Designing a minibinder against LolA from Leptotrichiaceae

A leucine, set on a strand two places from a lysine, marks this site on the outer membrane lipoprotein carrier protein LolA, where hydrophobic and charged side chains lie close together.

Target sequence: MKKIFALTILLTSLNFSKTFDFLQQNFNAEIVEFSEINNKKKKKIYNLEYMPNTVKFEVLEPKLNKGEIITYSNGKKTLYSPKLKQTVEQKLSFDDTSLYSILEELSNMDKNSTYEIKNRKYIFENKVLVEIIADKYKIRFSEYIDKKPQKIQYISNYANFEYLIKY

Starting binder, 76 residues: MSEKEEAKAVIRAILANELGIEDEEEIEELIKEYKKMSPEEAEKKFLKLLKENFANEDLLQMYLALVMAAWKRLNQ

Folding the sequences together gives this model.
């Protein structure tokens, strides 16, 4: 009885200690992505299916890409093409611009973490994260609802991304 | 739609949506030219087209792999 109770407390304590509780749970969202790379602007719309161990983005727009599925799981990134009925796979590496990498970083933030790690500065206002400053880019978080950011902006000299998230 | 038509549609989508090549005659001529190449030549040419339009290597390599899969199906 006491050993089982202690394990239960430990497991719930670990989940409760995370800065972003919603990233410890399953959820769905609609994502509008605006990007500008080398003065070329693109817009994409995704359905996000989020699970802590598996994150899926299903393309809704553009129409020609509709139904493509990008999956992040088990250290791998896959792209399924419904037109080819084929999946291509890559080993996952760090991609500072991707929404997946941003959400993964947020999901790993502990409430007791320091605000400066390896030249990354975490700026909080009113106890919510508003900015991450890295060496060559910054990420801004805004339009919070129920402690979840509805707007995430990646800003650098070579690329800008804006993610609008409807939970 | 046939397998070859689906493969061509994938190549068209990458050319139009990722690279901004929207002219149908330009797309058709590019596809004709690339069909004549060896797989190694075609991959180098697609890599060159894609390289300037992706911010990250993972996404570049994923779309390169996708376009090559479509090209191989078109050439079977």
């Amino acid at each position: 009885m006491k050993k089982i109770f202690a394990l239960t407390i430990l497991l719930t304590s670990l989940n409760f200690s995370k800065t972003f509780d919603f990233l410890q749970q399953n959820f769905n969202a609609e994502i509008v992505e605006f990007s500008e790379i080398n003065n070329k602007k693109k817009k994409k719309i995704y359905n996000l299916e989020y699970m802590p161990n598996t994150v899926k983005f299903e393309v809704l727009e553009p129409k020609l890409n509709k139904g493509e599925i990008i999956t992040y799981s088990n250290g791998k990134k896959t792209l399924y093409s419904p037109k080819l009925k084929q999946t291509v796979e890559q080993k996952l590496s760090f991609d500072d611009t991707s929404l997946y990498s941003i959400l993964e970083e947020l999901s790993n933030m502990d409430k007791n973490s320091t605000y400066e790690i390896k030249n990354r500065k975490y700026i909080f206002e009113n106890k919510v994260l508003v900015e991450i400053i890295a060496d060559k880019y910054k990420i801004r978080f805004s339009e919070y609802i129920d402690k979840k950011p509805q707007k995430i902006q990646y800003i650098s000299n070579y690329a800008n991304f804006e993610y609008l998230i409807k939970y | 739609m046939s397998e070859k038509e689906e493969a061509k549609a994938v190549i068209r989508a990458i050319l139009a949506n990722e690279l901004g090549i929207e002219d149908e005659e330009e797309i058709e001529e590019l596809i004709k030219e690339y069909k004549k190449m060896s797989p190694e030549e075609a991959e180098k040419k697609f890599l060159k087209l894609l390289k300037e339009n992706f911010a990250n290597e993972d996404l570049l390599q994923m779309y390169l792999a996708l376009v090559m899969a479509a090209w191989k199906r078109l050439n079977q």

All structures and outcomes here came from computational prediction, and real binding may differ. The binder's helix 4 initially lay across LolA's Lys77, Leu79, Val88 and Leu84, while helix 1 ran past the target's Lys83, Leu64 and Lys44. Each design changed the incumbent, the best binder up to that point.

Design 1 combined N56S and L66R. Binder Asn56, in a loop, had hydrogen-bonded to target Asp95, and Leu66, on helix 4, had rested on target Leu79. The result was a predicted loss, and the starting binder stayed. No reliable pose emerged. Placing a charge against a leucine is a plausible cause, though the changes were not separated.

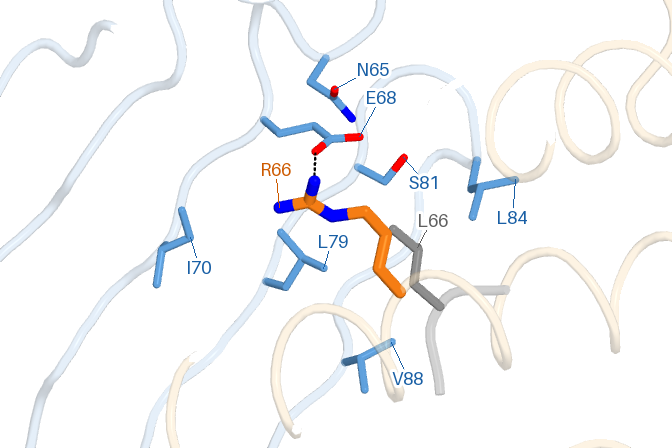
L66R near target Glu68, Leu79, Ser81 and Val88, with the old side chain gray, the new one orange and target residues blue. These views use one predicted model apiece and draw its polar contacts as dashes; the text goes by what most predictions agree on, which may be fewer bonds.

Design 2 made A13G on helix 1, where the alanine had packed against target Leu64. The prediction was essentially unchanged, so the alanine stayed. Glycine only grazed LolA's Leu64 and Asn65, suggesting that the methyl group had contributed little.

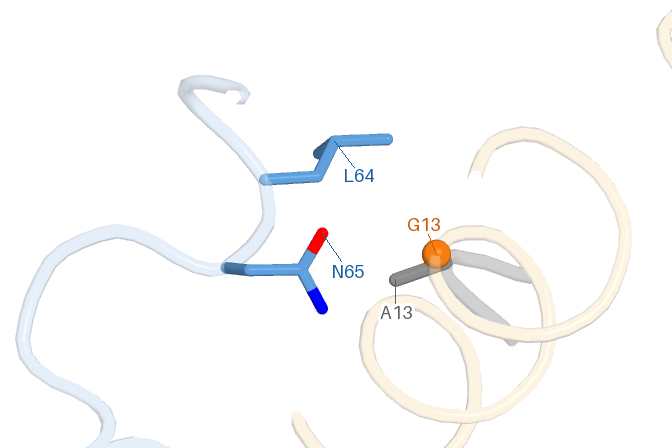
A13G beside target Leu64 and Asn65.

Design 3 paired N56S with A69L. Binder Asn56 had bonded to target Asp95, while Ala69, on helix 4, had scarcely reached target Leu84 and Gln86. A predicted gain made this the incumbent. Ser56 kept the hydrogen bond, and Leu69 now packed on LolA's Leu84, probably adding hydrophobic burial. With serine tolerated here, the arginine became the likelier culprit in design 1.

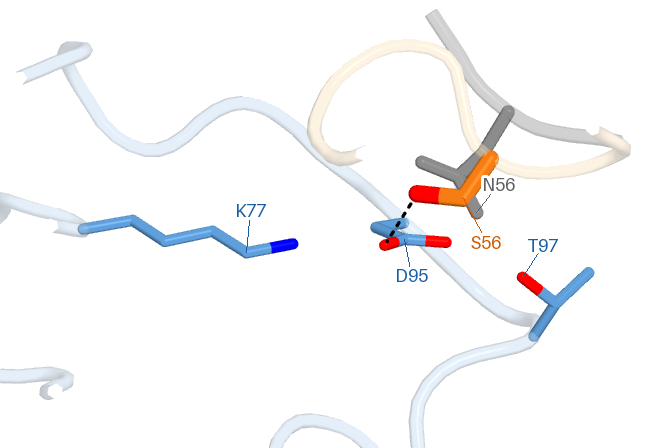
N56S with target Lys77, Asp95 and Thr97.

Design 4 introduced S56A and R73H. Binder Ser56 had bonded to target Asp95, and Arg73, on helix 4, had lain against target Leu84 and bonded to its backbone. The outcome was a predicted tie, and neither change was kept. Ala56 lost its hydrogen bond, while His73 found one with LolA's Gln86. Either the old bonds were dispensable or new contacts made up for them.

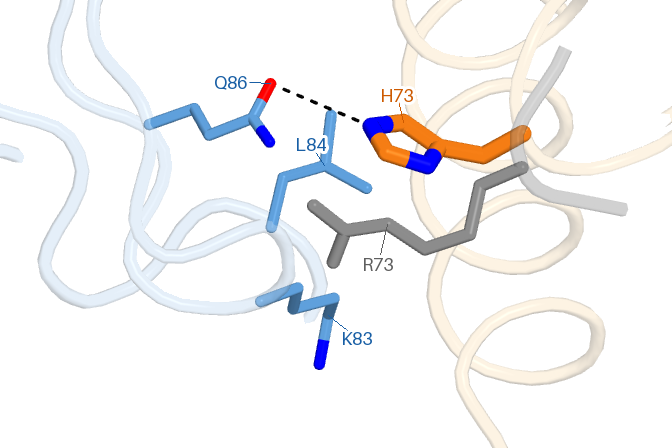
R73H near target Lys83, Leu84 and Gln86.

Design 5 tested L69M, replacing the leucine that packed on target Leu84. It came out level in the prediction, and the incumbent stood. Methionine leaned on LolA's Val88 instead, so a flexible hydrophobic side chain seemed to serve about as well.

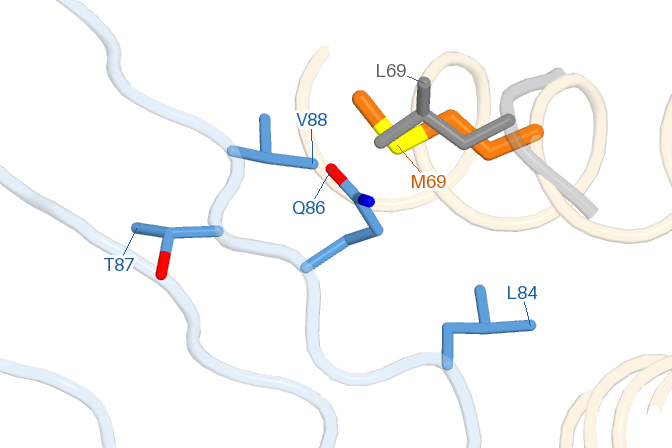
L69M among target Leu84, Gln86 and Val88.

Design 6 made D58S on helix 4. The aspartate had packed on target Lys77 and hydrogen-bonded to Ser93, but also sat near LolA's negatively charged Asp95. This brought a predicted gain and was carried forward. Serine bonded to the target's Lys77 and Gln90. A small neutral side chain probably helped by keeping polar contacts without the repulsion.

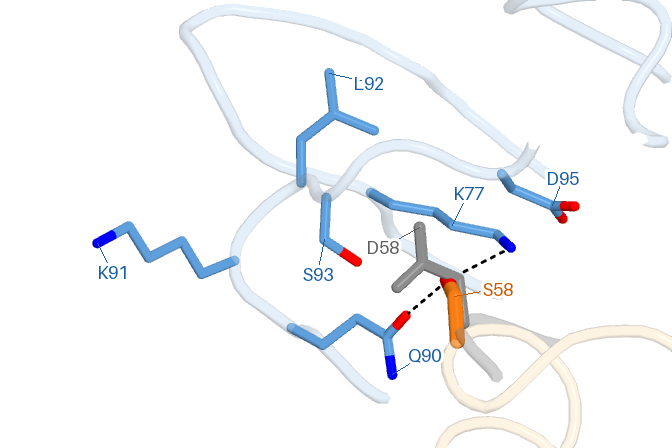
D58S with target Lys77, Gln90, Ser93 and Asp95.

Design 7 joined E52Q to L69Y. Binder Glu52, in the loop, had a backbone hydrogen bond with target Asn38, and Leu69 had by now settled on target Val88. A predicted loss left the incumbent in place. Gln52 preserved the backbone bond, and Tyr69 bonded to LolA's Gln86, but binder Ser58 let go of target Gln90. The bulky ring may have nudged helix 4 out of position.

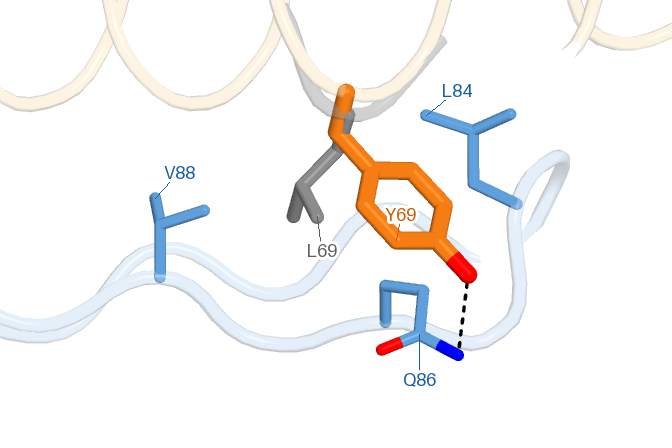
L69Y near target Leu84, Gln86 and Val88.

Design 8 carried E18D, S56N and M62F. Binder Glu18, on helix 1, had formed salt bridges with target Lys42 and Lys44, and Ser56 had bonded to target Asp95. Met62, on helix 4, had covered LolA's Lys77, Thr78, Leu79 and Gln90. Together they gave a predicted gain and became the incumbent. Asp18 kept the Lys44 bridge and bonded to target Asn65 and, through backbone, Lys42, despite approaching the target's acidic Glu68. Asn56 bonded to the backbone of target Phe94, and Phe62 extended its packing to target Val88. Fuller coverage of the strands may have helped, but no change was isolated.

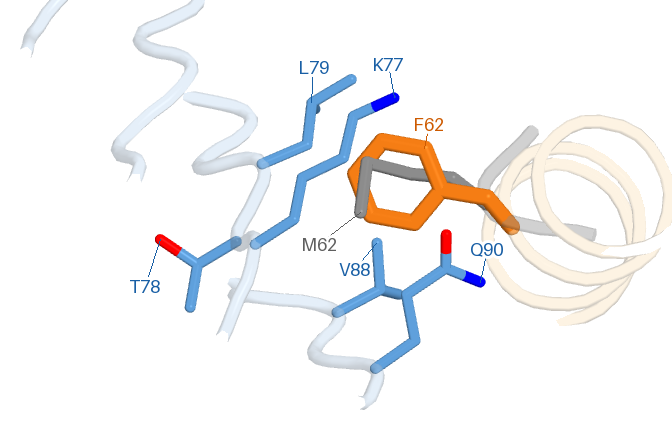
M62F over target Lys77, Thr78, Leu79, Val88 and Gln90.

Design 9 combined E6L and A13G on helix 1, where Glu6 had packed on target Lys83 and Ala13 on target Leu64. Both were adopted after a predicted gain. Leu6 still lay against the lysine, while Gly13 hardly touched LolA. Since A13G alone had been neutral earlier, the leucine was the likelier contributor, perhaps by suiting the lysine's hydrocarbon stem.

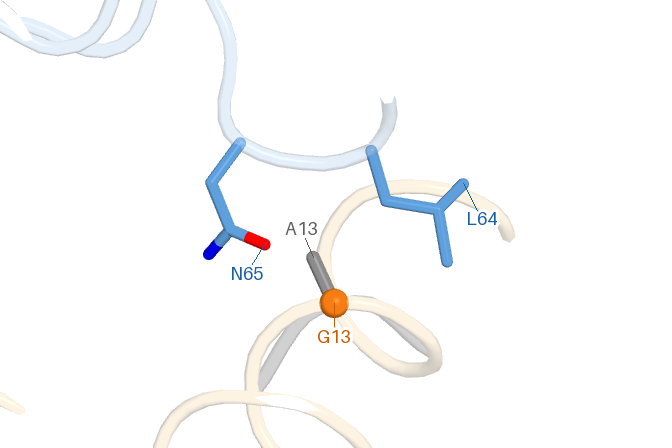
A13G next to target Leu64 and Asn65.

Design 10 made L6F and I21T. Binder Leu6 had rested on target Lys83, and Ile21, in a loop, had only brushed target Lys40. The predicted loss was large, and both were dropped. With no dependable pose, contacts could not explain it. The ring may have been too bulky, or threonine may have weakened the binder's own packing.

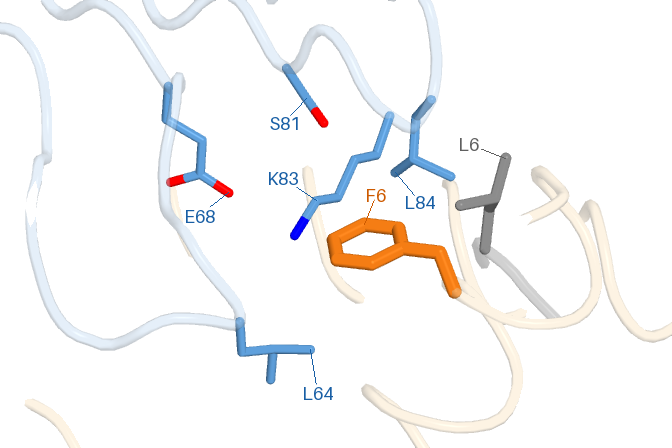
L6F near target Leu64, Lys83 and Leu84.

Design 11 introduced L69F and A70H on helix 4. Leu69 had been lightly touching target Leu84, Gln86 and Val88, and Ala70 had packed on that same leucine. A large predicted loss followed, so the incumbent remained. The binder could not be placed with confidence. Adjacent rings may have crowded LolA's Leu84, in keeping with the earlier loss involving Tyr69.

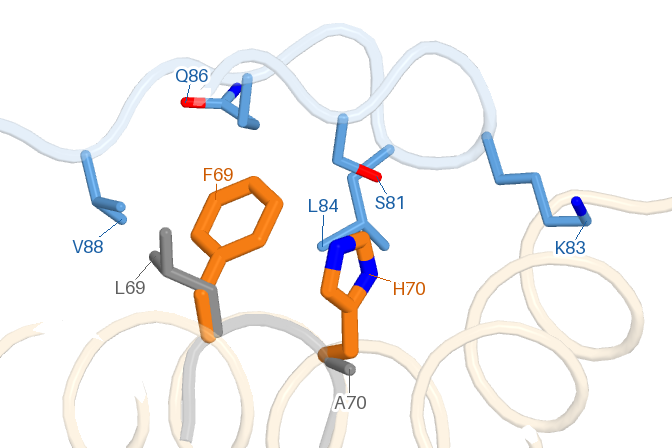
L69F and A70H, laid onto the incumbent's pose, near target Leu84, Gln86 and Val88.

Design 12 paired N17S with L19A on helix 1. Asn17 had packed on target Pro62 and hydrogen-bonded to target Asn65, whereas Leu19 had only skimmed LolA's Lys40 and Lys42. The pair was discarded after a large predicted loss. Ser17 and Ala19 barely reached the target, and binder Asp18 also lost its bond to Asn65. Serine was probably too short for this polar network, though removing the leucine could also have loosened the binder.

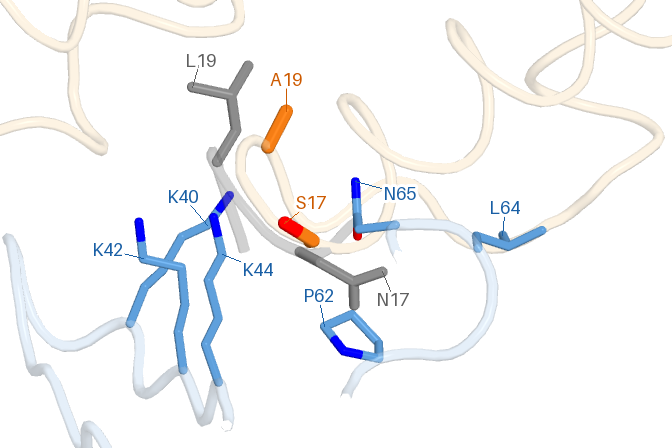
N17S and L19A near target Lys40, Lys42, Pro62 and Asn65.

Design 13 combined L19A with A65S and V67A on helix 4. Binder Leu19 had grazed target Lys40 and Lys42, Ala65 had packed on target Val88, and Val67 had made no lasting contact. This too was a large predicted loss and was set aside. Ser65 still met the valine, and the two alanines stayed largely clear of LolA. These small contact differences explained little. Trimming hydrophobic side chains may have undermined the fold, and L19A was common to this design and the previous one.

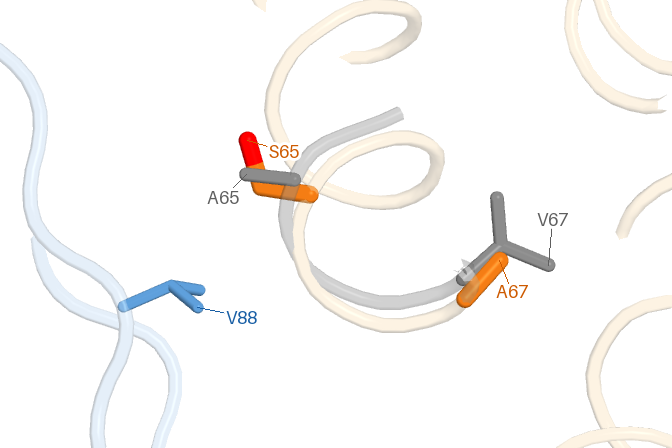
A65S and V67A with target Val88.

Design 14 made E52D, L59P and Y63A. Binder Glu52 had its backbone bond with target Asn38. On helix 4, Leu59 had lightly touched target Lys77 and Asp95, and Tyr63 had packed on target Leu79. The prediction showed a large loss, and nothing was kept. No credible pose was found. Proline could have disrupted the helix, and alanine would have removed much of the packing at 63.

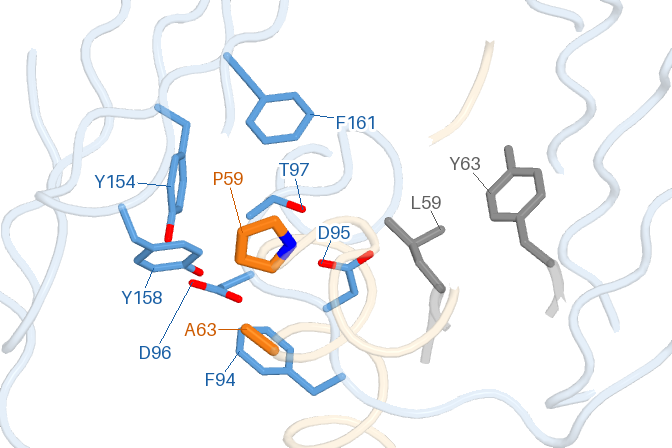
L59P and Y63A, laid onto the incumbent's pose, with target Asp95, Thr97, Tyr158 and Phe161.

Design 15 introduced A9E on helix 1 and L50M on helix 3. Ala9 had packed on target Lys83, while Leu50 had no steady contact with LolA. A predicted gain carried both into the incumbent. Glu9 formed a salt bridge with Lys83 and also packed on target Leu64. Met50 stayed out of the interface, making the charge pair the likelier explanation.

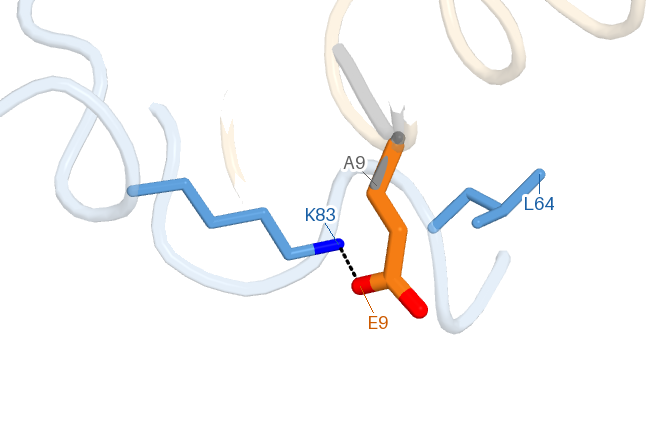
A9E with target Leu64 and Lys83.

Design 16 made L59D and F62I on helix 4. Leu59 had barely met target Lys77 and Asp95, while Phe62 had spanned LolA's Lys77, Thr78, Leu79, Val88 and Gln90. The combination yielded a predicted gain and took over as incumbent. Asp59 formed a salt bridge with Lys77, and Ile62 kept the ring's contacts while adding target Glu89. Either could have helped. Acid apparently suited position 59 better than 58, where it had sat near target Asp95 without forming that bridge.

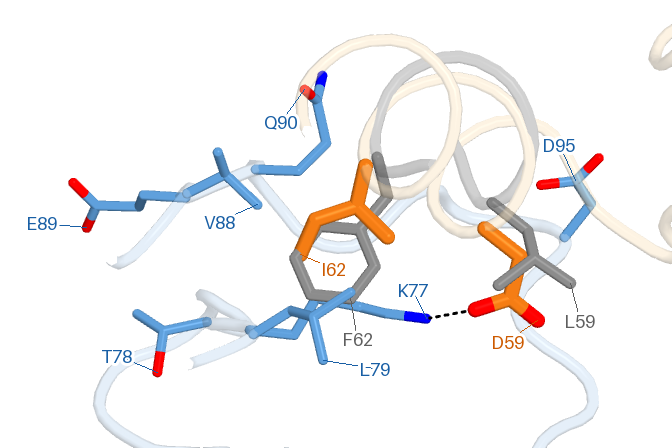
F62I and L59D with target Lys77, Leu79, Val88, Glu89, Gln90 and Asp95.

Design 17 combined F54I, I62S and L66W. Binder Phe54, in the loop, had grazed target Ile37 and Tyr158. Ile62 had covered the strands around target Leu79, and Leu66 had packed on LolA's Leu79 and Ser81. The outcome was a predicted loss, and the incumbent held. Ile54 remained marginal, and Trp66 spread to target Glu68 and Val88, but Ser62 retained only Leu79. The tryptophan probably could not make up for the packing lost at 62.

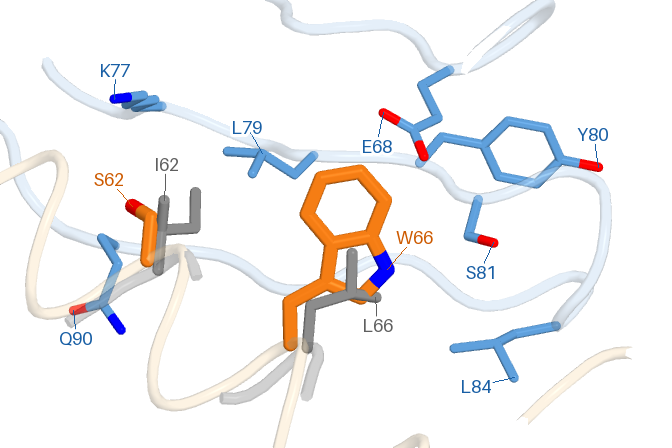
I62S and L66W with target Glu68, Lys77, Leu79, Ser81 and Gln90.

Design 18 paired E52R with F54M in the loop. Binder Glu52 now had a backbone hydrogen bond with target Tyr158, while Phe54 only brushed that residue and target Ile37. There was no appreciable predicted change, so neither was adopted. Arg52 made only slight contact, and Met54 took over the backbone bond to Tyr158. Side-chain identity seemed to matter little at this edge.

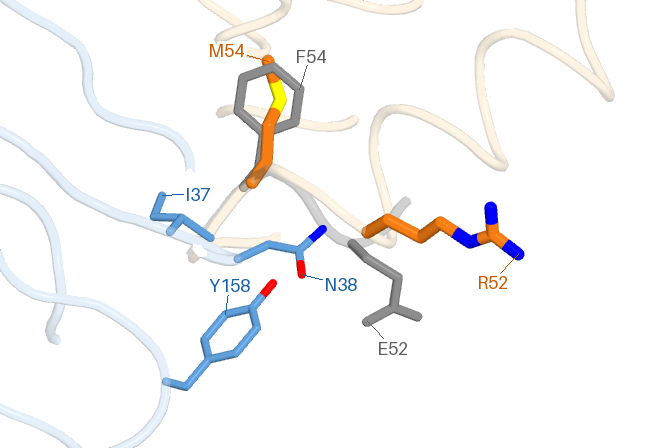
E52R and F54M near target Ile37, Asn38 and Tyr158.

The best binder was design 16, a large predicted gain over the start with a confidently modelled interface. It carried E6L, A9E, A13G, E18D, L50M, D58S, L59D, M62I and A69L, with position 56 back at asparagine.

Final sequence: MSEKELAKEVIRGILANDLGIEDEEEIEELIKEYKKMSPEEAEKKFLKLMKENFANESDLQIYLALVMLAWKRLNQ

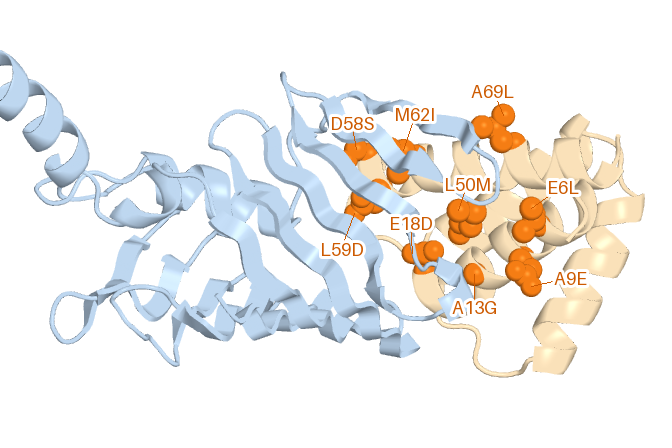
The final complex, with LolA pale blue, the binder pale orange and side chains that differ from the start shown as orange spheres.

The predictions favored a hydrophobic face on helix 4 over LolA's Leu79, Val88 and Leu84. That meant a substantial nonpolar residue such as isoleucine at binder position 62, tyrosine at 63, leucine at 66, leucine or methionine at 69, and alanines at 65 and 70. Around this face, they favored acids at binder positions 9, 18 and 59, paired with target Lys83, Lys44 and Lys77, respectively. Neutral serine suited 58, near target Asp95, while the best design also kept leucine at 6 against target Lys83 and asparagine at 17 bonded to target Asn65.

They disfavored designs with arginine at binder position 66, serine at 62, rings at 6, 69 or 70, proline in helix 4, or alanine in place of Leu19. Each of these came with other changes, so the individual warnings remain inferences.